# Antibody Fv substitutions against ferredoxin

Target, ferredoxin: MAKKENKVEKNVPGAYYVDSECIACGMCHEIAPDYFKLDDEGGTAYVAKQPDTDDAKNSCAEAMKSCPVEAIGDDGA

Starting Fv, numbered sequentially along each chain: VH: QVQLQESGPGLVKPSQTLSLTCSFSGFSLSTRYHAEGWIRQPSGKGLEWLAHIYYRGIKNYNPSLKSRLTISKDTSKNQVSLKITSVTAADTAVYFCAHGGNRYNAIDYWGQGTLVTVSS VL: DIQMTQSTSSLSASVGDRVTITCRASQSIYKFLNWYQQKPGKAVKLLIYYADKLQSGVPSRFSGSGSGTDYTLTISSLQQEDFATYFCQQFRWKVYTFGQGTKLEIK

Predicted starting complex, target first:
């Protein structure tokens, strides 16, 4: 389970966040490319935009469920 | 250059625990952005994934075998190990260790494999 | 659970032929599809990752394509050393799944 105390710095504020367990596999970016980006310098993904439509929320939820290391949380707000 | 060497018992009796170890060289398990795992192949059959462990210790198991599998990592020895409990003849296979960077969940490097036979 | 199907288990071809091997997923796998080559007595070798990216050290006659559920590996001009078994592998839902393999044999 992702821990909000371990959020990576680049996350924009909101419910979704990536924590420091992220392994930069790229899955979340491929599922929800407008919302999760890869930080080549920092070695993780991060939330670049919070979802505001039902489709965006469904895509972010799928990205969270697909994370192999459970590094994406939705309790960040 | 990354190299992987499996070590296993060769022969195991039914109902015993099968223990496998993979030793790594050319790469340190104490660094970031890697995953290690185990795949097996029964004679004349396809590849079956067993387990993976990620550099910070999160583990994923093949759901059909999860109750019998334990994967572990010893960074001081640069080794990854797998245990399979309660073995039967169905566990006879060549066992490969696996190593990859995390990107795209590909397996960059495979060991040569070690045959384990389960027989009385 | 996602199943991977390689519809052809064995394929015969001649040196110089263009060969296509296919792989189908039971659900979308977002191009998280990798191709491997297995030869007797040799370590399994990664050829293509992320559906279409060529692994370092792999000859450019190998290429991959596909998206969603349907993926292909192409060898543009088959060489003697390319006779082997080829596996696709997907990753989704924390599970690695392999296709059953396609054995490429000399005609």
């Amino acid at each position: 389970m992702a821990k909000k105390e371990n959020k990576v710095e680049k996350n924009v504020p909101g419910a979704y966040y990536v924590d420091s367990e992220c392994i930069a596999c790229g899955m979340c970016h491929e599922i929800a490319p407008d919302y999760f980006k890869l930080d080549d310098e920092g070695g993780t993904a991060y939330v670049a935009k919070q979802p505001d439509t039902d489709d965006a929320k469904n895509s972010c939820a799928e990205a969270m469920k697909s994370c192999p290391v459970e590094a994406i949380g939705d309790d960040g707000a | 250059q990354v190299q992987l060497q499996e070590s296993g018992p060769g022969l195991v009796k039914p109902s015993q625990t099968l223990s496998l170890t993979c030793s790594f060289s050319g790469f340190s398990l104490s660094t970031r952005y890697h995953a290690e795992g185990w795949i097996r192949q029964p004679s004349g059959k396809g590849l079956e994934w067993l387990a993976h462990i990620y550099y910070r210790g999160i583990k994923n198991y093949n759901p059909s075998l999860k109750s019998r599998l334990t994967i572990s990592k010893d960074t001081s020895k640069n080794q990854v190990s797998l245990k399979i409990t309660s073995v039967t003849a169905a566990d006879t296979a060549v066992y490969f260790c696996a190593h990859g960077g995390n990107r795209y969940n590909a397996i960059d490097y495979w060991g040569q494999g070690t045959l384990v036979t389960v027989s009385s | 659970d996602i199943q991977m199907t390689q519809s052809t288990s064995s394929l015969s071809a001649s040196v110089g032929d263009r060969v296509t091997i296919t792989c189908r997923a039971s659900q979308s796998i977002y191009k998280f599809l990798n191709w491997y080559q297995q030869k007797p007595g040799k370590a399994v070798k990664l050829l293509i990752y992320y559906a279409d990216k060529l692994q370092s050290g792999v000859p450019s006659r190998f290429s991959g394509s596909g998206s969603g559920t349907d993926y292909t590996l192409t060898i543009s001009s088959l060489q003697q050393e390319d006779f082997a078994t080829y596996f696709c592998q997907q990753f989704r839902w924390k599970v690695y799944t392999f296709g059953q393999g396609t054995k490429l044999e000399i005609k």

All structures and outcomes described here are computed predictions rather than laboratory measurements.

## CDR-H3, CDR-H2 and CDR-L1

Problem: What do VH R103→V and VH N105→S do to the starting design, the first parent?

Solution: They are predicted to impair binding, so the parent stays. Both original side chains graze target C25, and VH N105 also brushes target M27 and P68. Their shorter replacements make no lasting contact, and neighboring VH N102 loses its hydrogen bond to the target I23 backbone, suggesting a less well seated loop.

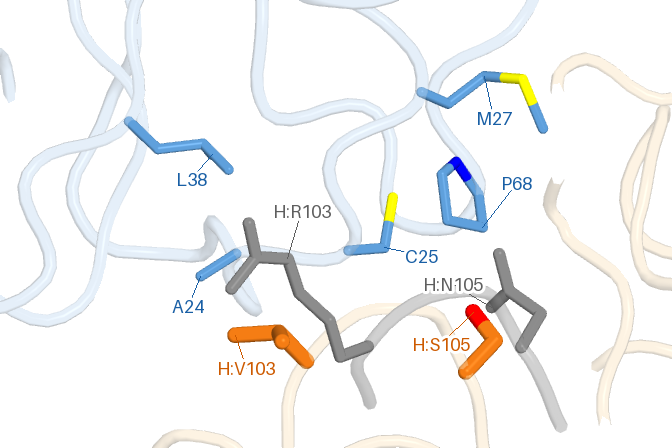
VH N105→S and R103→V near target C25, M27 and P68, with old side chains gray, new ones orange and target residues blue. In every panel, a dashed line is a polar contact in that particular model; some don't hold up in repeat predictions, and the text doesn't count them.

Problem: How does a mutant with VH Y54→R and VH R103→L fare?

Solution: It is a large predicted loss and is dropped. In the parent, VH Y54 lies against target I23, P68 and V69, a nonpolar patch that probably suits a ring better than a charge. The mutant cannot be placed reliably, so its contacts are unknown.

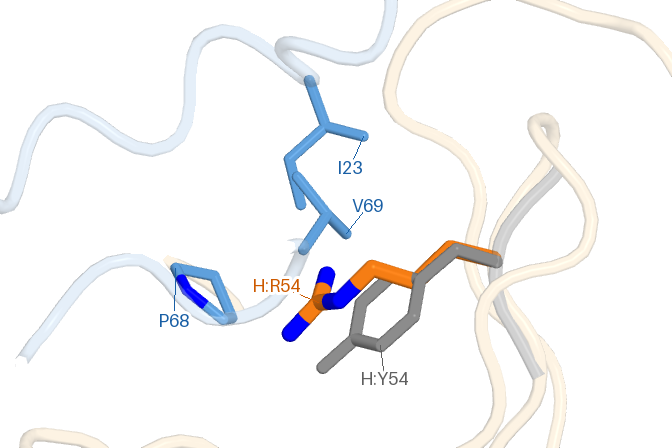
VH Y54→R, overlaid on the parent's pose, near target I23, P68 and V69.

Problem: What follows from VH R56→F with VL Y30→N?

Solution: The pair is predicted to weaken binding greatly and is discarded. VH R56 forms a salt bridge with target E21, which phenylalanine cannot do. VL Y30 rests on target I31 and hydrogen-bonds to target E62, a span asparagine may not cover. With the mutant's placement uncertain, either could be responsible.

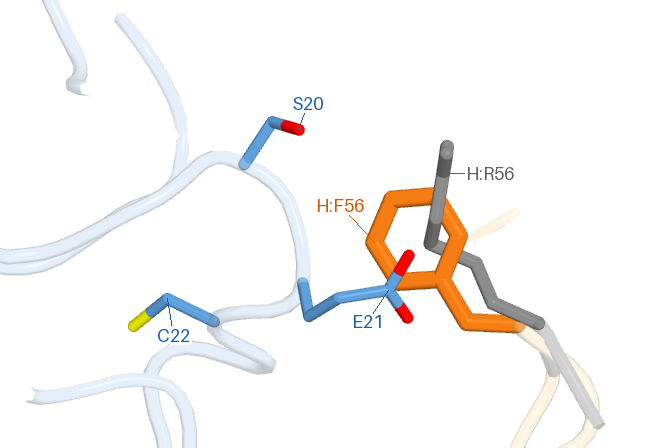
VH R56→F, overlaid on the parent's pose, near target S20, E21 and C22.

## CDR-L3 and the surrounding loops

Problem: What is the effect of VL W93→L with VL V95→P?

Solution: It is computed to be favorable, and this mutant becomes the parent. Leucine keeps tryptophan's contact with target K65 and adds target S66, while VL 95 stays off the target. The pose shifts: VH R56 and N102 gain hydrogen bonds to the backbone of target C22 and A24, respectively, though some packing is lost. This reseating may explain the gain, which neither substitution can claim alone.

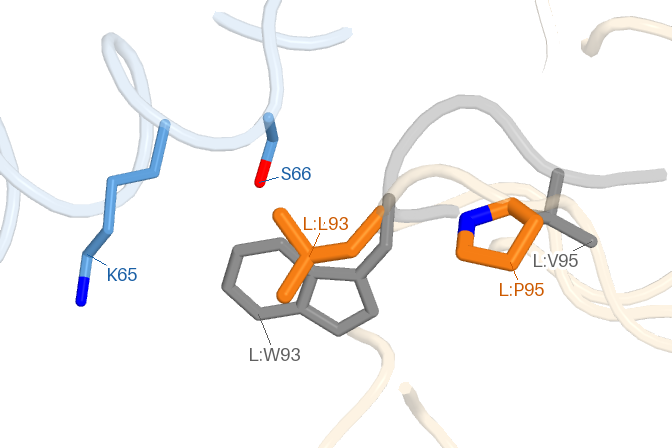
VL W93→L and V95→P with target K65 and S66.

Problem: How do VH N60→H and VH R103→Y compare with this parent?

Solution: They are predicted to be damaging and are not kept. Histidine preserves the hydrogen bond to the target P68 backbone and adds contact with target E70. Tyrosine only skims target A24 and C25, whereas arginine sits against C25. VH R56 also trades its bond to the target C22 backbone for a salt bridge with target E21. A looser hold on this target loop may be the cost.

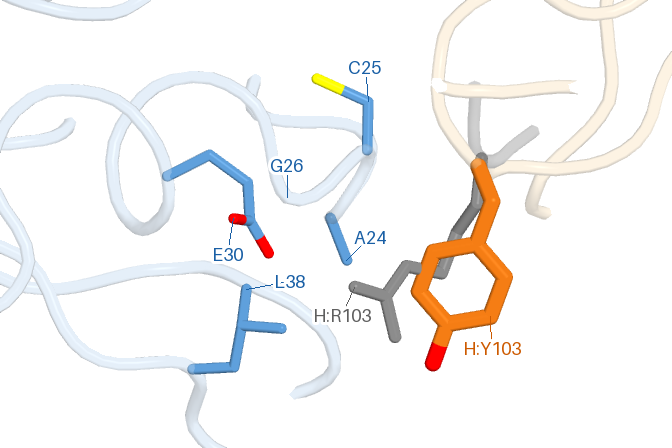
VH R103→Y near target A24, C25 and E30.

Problem: What happens with VH Y54→I and VL K94→H?

Solution: Binding is predicted to weaken sharply, and the parent stays. VH Y54 covers target I23 and V69, and VL K94 pairs with target E70. Isoleucine lacks the broad ring and histidine is mostly uncharged, so both interactions may suffer, but no dependable structure of the mutant emerges.

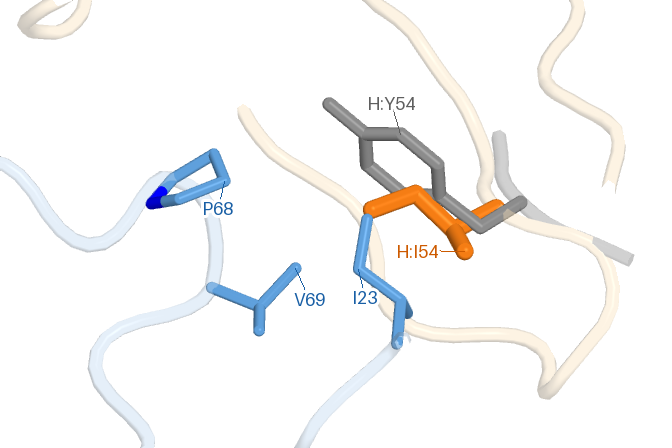
VH Y54→I, overlaid on the parent's pose, near target I23, P68 and V69.

Problem: What if VH R103→Y accompanies VL Y30→R?

Solution: The combination is computed to be unfavorable and is dropped. Tyrosine at VH 103 retains contact with target C25. Arginine at VL 30 engages target I31 and E62 more closely than tyrosine does, and hydrogen-bonds to the I31 backbone. These contacts do not explain the loss.

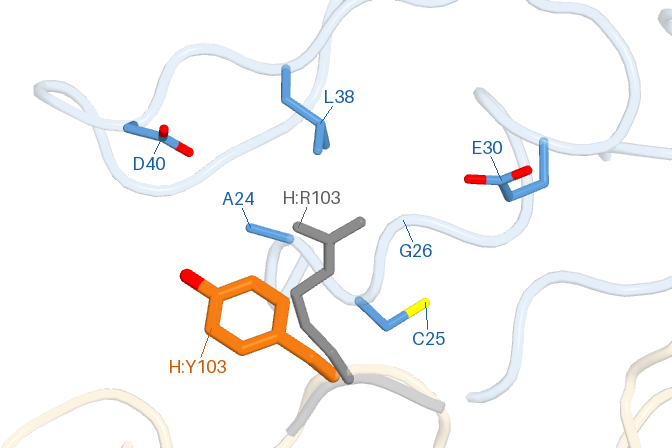
VH R103→Y near target C25, E30 and D40.

Problem: What comes of VH N105→Q with VL F91→P?

Solution: They are predicted to improve binding, and both carry forward. Asparagine only grazes target M27, whereas glutamine, one carbon longer, settles against target M27 and P68. VL 91 remains marginal to target M27. VH Y104 gains a backbone hydrogen bond with target C25, and VL R92 reaches target M27 and S66. Glutamine's reach may help, as may reshaping of CDR-L3 by proline.

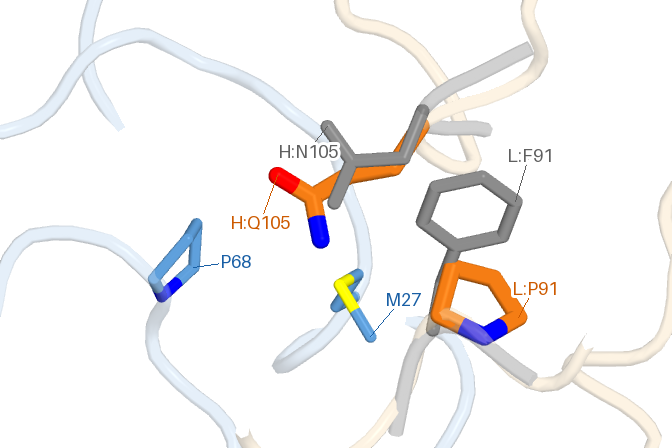
VH N105→Q and VL F91→P with target M27 and P68.

Problem: How does the design respond to VH I58→L and VL R92→L?

Solution: The result is a predicted loss, so neither is kept. VH 58 still meets target E21 and V69. Leucine at VL 92 touches target M27 and S66 but gives up the salt bridge to target E62 and the hydrogen bond to S66. Those may outweigh relief from the like charge of nearby target K65.

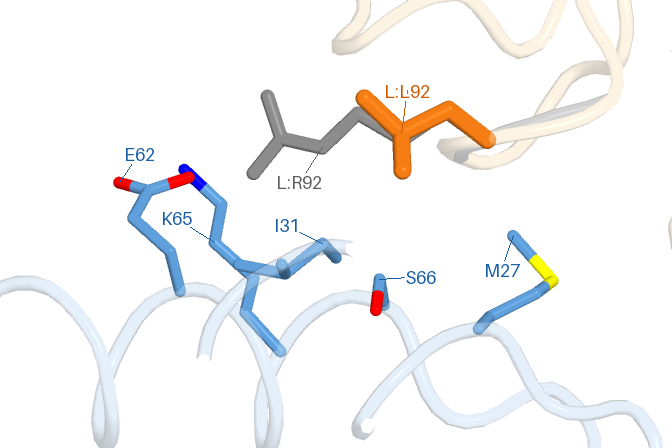
VL R92→L near target M27, E62, K65 and S66.

## Around target E21, V69 and E30

Problem: Where do VH Y33→W and VH I58→E leave the design?

Solution: They are predicted to be tolerated, with no clear gain, so the parent stays. Either ring at VH 33 lies against target G43. Glutamate keeps contact with target V69 and adds target I23, perhaps offsetting its unfavorable closeness to the negative target E21.

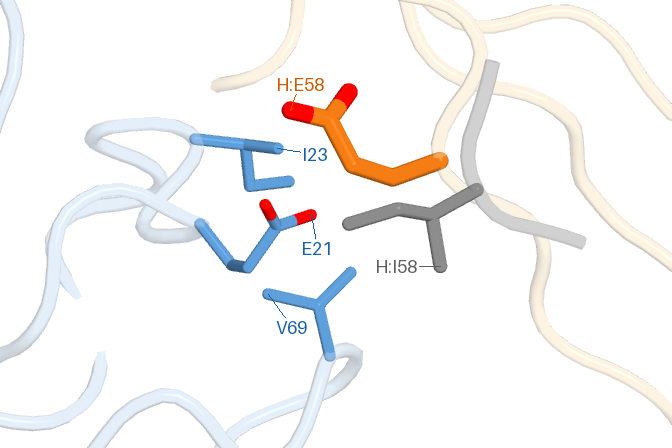
VH I58→E near target E21, I23 and V69.

Problem: What about VH I58→L with VL K94→T?

Solution: This mutant is predicted to impair binding and is set aside. Leucine again keeps isoleucine's partners, while threonine loses lysine's faint contact with target E70. VH Y104 also loses its hydrogen bond to target E30. Reduced charge attraction may contribute, but the contacts leave the cause unclear.

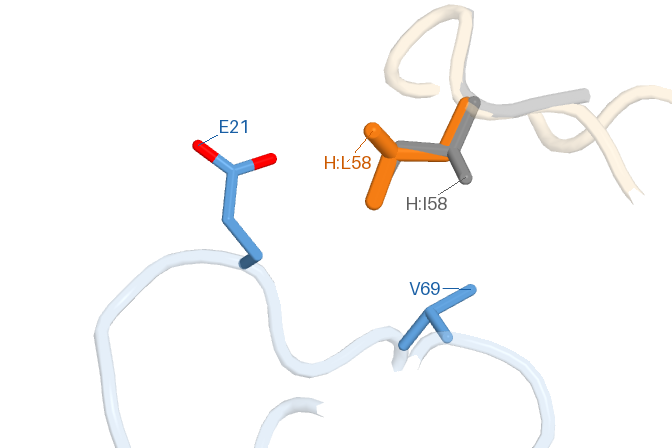
VH I58→L near target E21 and V69.

Problem: What do VH R56→G and VH Y104→R change?

Solution: They are computed to be unfavorable and are discarded. VH R56 touches target I23 and bonds to the target C22 backbone, while VH Y104 engages target C25 and E30. Neither replacement holds any contact, and VH R103 comes away from target C25. Arginine at VH 104 forms no salt bridge despite the acidic surface nearby.

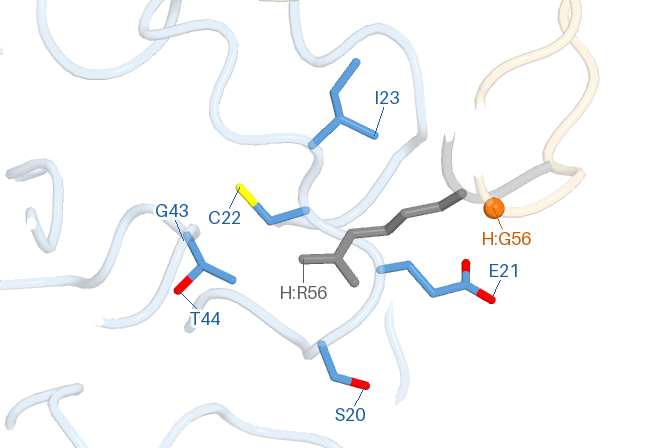
VH R56→G near target E21, C22 and I23.

Problem: How does VH N102→L with VL Y50→H turn out?

Solution: The pair is predicted to be roughly neutral and is not adopted. Leucine cannot reproduce asparagine's hydrogen bond to the target I23 backbone but lies against target I23 and C25. Histidine only brushes target E30, losing tyrosine's hydrogen bond. Added packing, including VL L93 against target S66, may compensate.

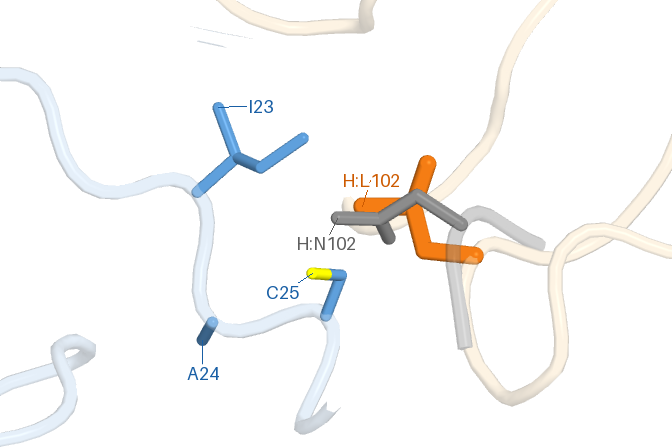
VH N102→L near target I23, A24 and C25.

Problem: What results from VH I58→A and VH G100→I?

Solution: They are predicted to strengthen binding, giving a new parent. Alanine keeps target V69 and releases target E21, while VH 100 has no stable contact before or after. VH Y54 gains target P68, and VH Y55 bonds to the target I23 backbone, although VH Y104 loses its hydrogen bonds. Alanine may let CDR-H2 settle closer, or isoleucine may act indirectly through CDR-H3.

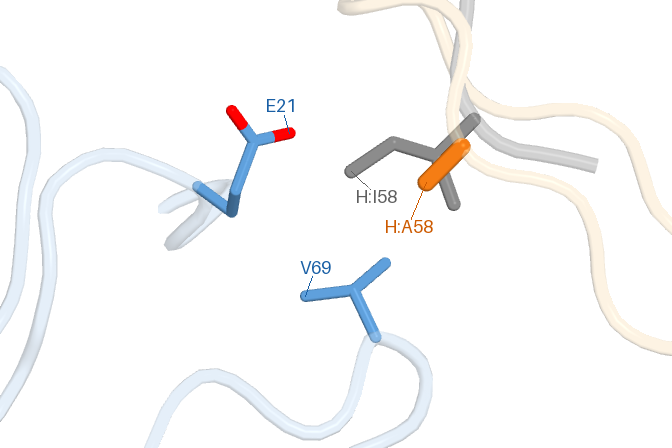
VH I58→A near target E21 and V69.

Problem: How do VH Y104→K and VL Y50→D fare?

Solution: They are predicted to be severely damaging, and the parent stays. Both tyrosines rest against target E30, VL Y50 with a hydrogen bond, and neither replacement keeps contact. Aspartate plausibly repels that glutamate. VH N102 also loses its bonds to the target backbone, and a new salt bridge from VH R103 to target D40 apparently cannot compensate.

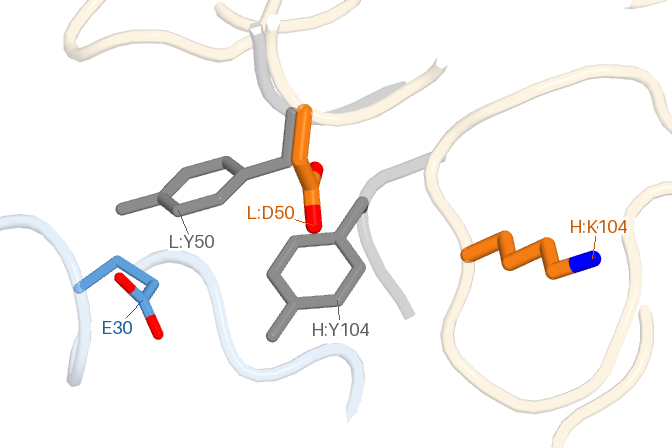
VH Y104→K and VL Y50→D with target E30.

Problem: What is the outcome of VH N102→M with VL R92→Y?

Solution: It is a predicted loss, and neither is retained. Methionine touches target I23 and C25 but forfeits hydrogen bonds to the target I23 and A24 backbone. Tyrosine adds packing with target M27 and I31 and hydrogen-bonds to target E62, but loses the salt bridge. Extra packing seems a poor exchange for these polar interactions.

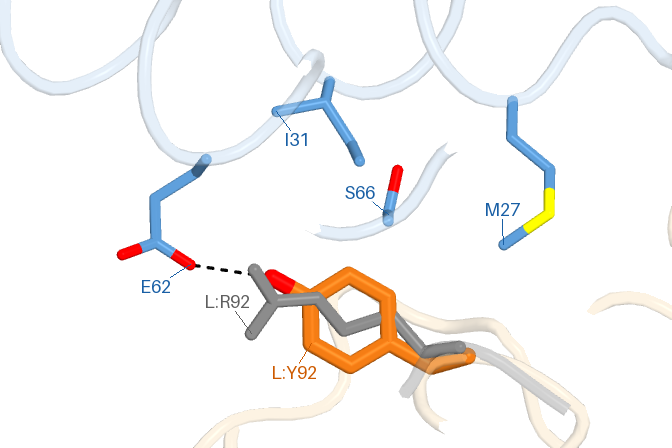
VL R92→Y near target M27, I31, E62 and S66.

## The whole interface

The best design carries VH I58→A, G100→I and N105→Q with VL F91→P, W93→L and V95→P, a large predicted gain over the start.

Final Fv: VH: QVQLQESGPGLVKPSQTLSLTCSFSGFSLSTRYHAEGWIRQPSGKGLEWLAHIYYRGAKNYNPSLKSRLTISKDTSKNQVSLKITSVTAADTAVYFCAHIGNRYQAIDYWGQGTLVTVSS VL: DIQMTQSTSSLSASVGDRVTITCRASQSIYKFLNWYQQKPGKAVKLLIYYADKLQSGVPSRFSGSGSGTDYTLTISSLQQEDFATYFCQQPRLKPYTFGQGTKLEIK

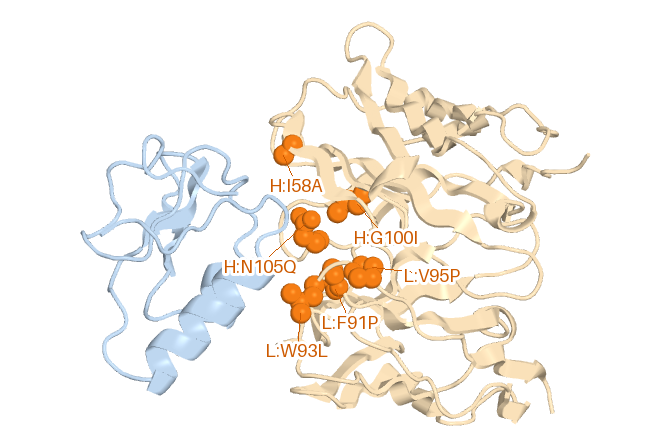
The final complex, with the target pale blue, the binder pale orange and side chains that differ from the start as orange spheres.

Because substitutions come in pairs, preferences at single positions are inferences. The predictions favor an aromatic VH Y54 over target I23, P68 and V69, and hydrogen-bond donors at VH Y55, R56, N102 and R103 along the target backbone from C22 to C25. VH N60 likewise bonds to the target P68 backbone.

They also favor positive partners for the target's glutamates: VH R103 for E30, VL R92 for E62 and VL K94 for E70. Tyrosines at VH 104 and VL 50 flank target E30. A small VH A58, a longer VH Q105 and an aliphatic VL L93 appear to suit target V69, M27 and K65, respectively.

The predictions argue against replacing VH Y54, putting charges in place of the tyrosines beside target E30, or giving up the basic side chains at VH 56, VH 103, VL 92 and VL 94.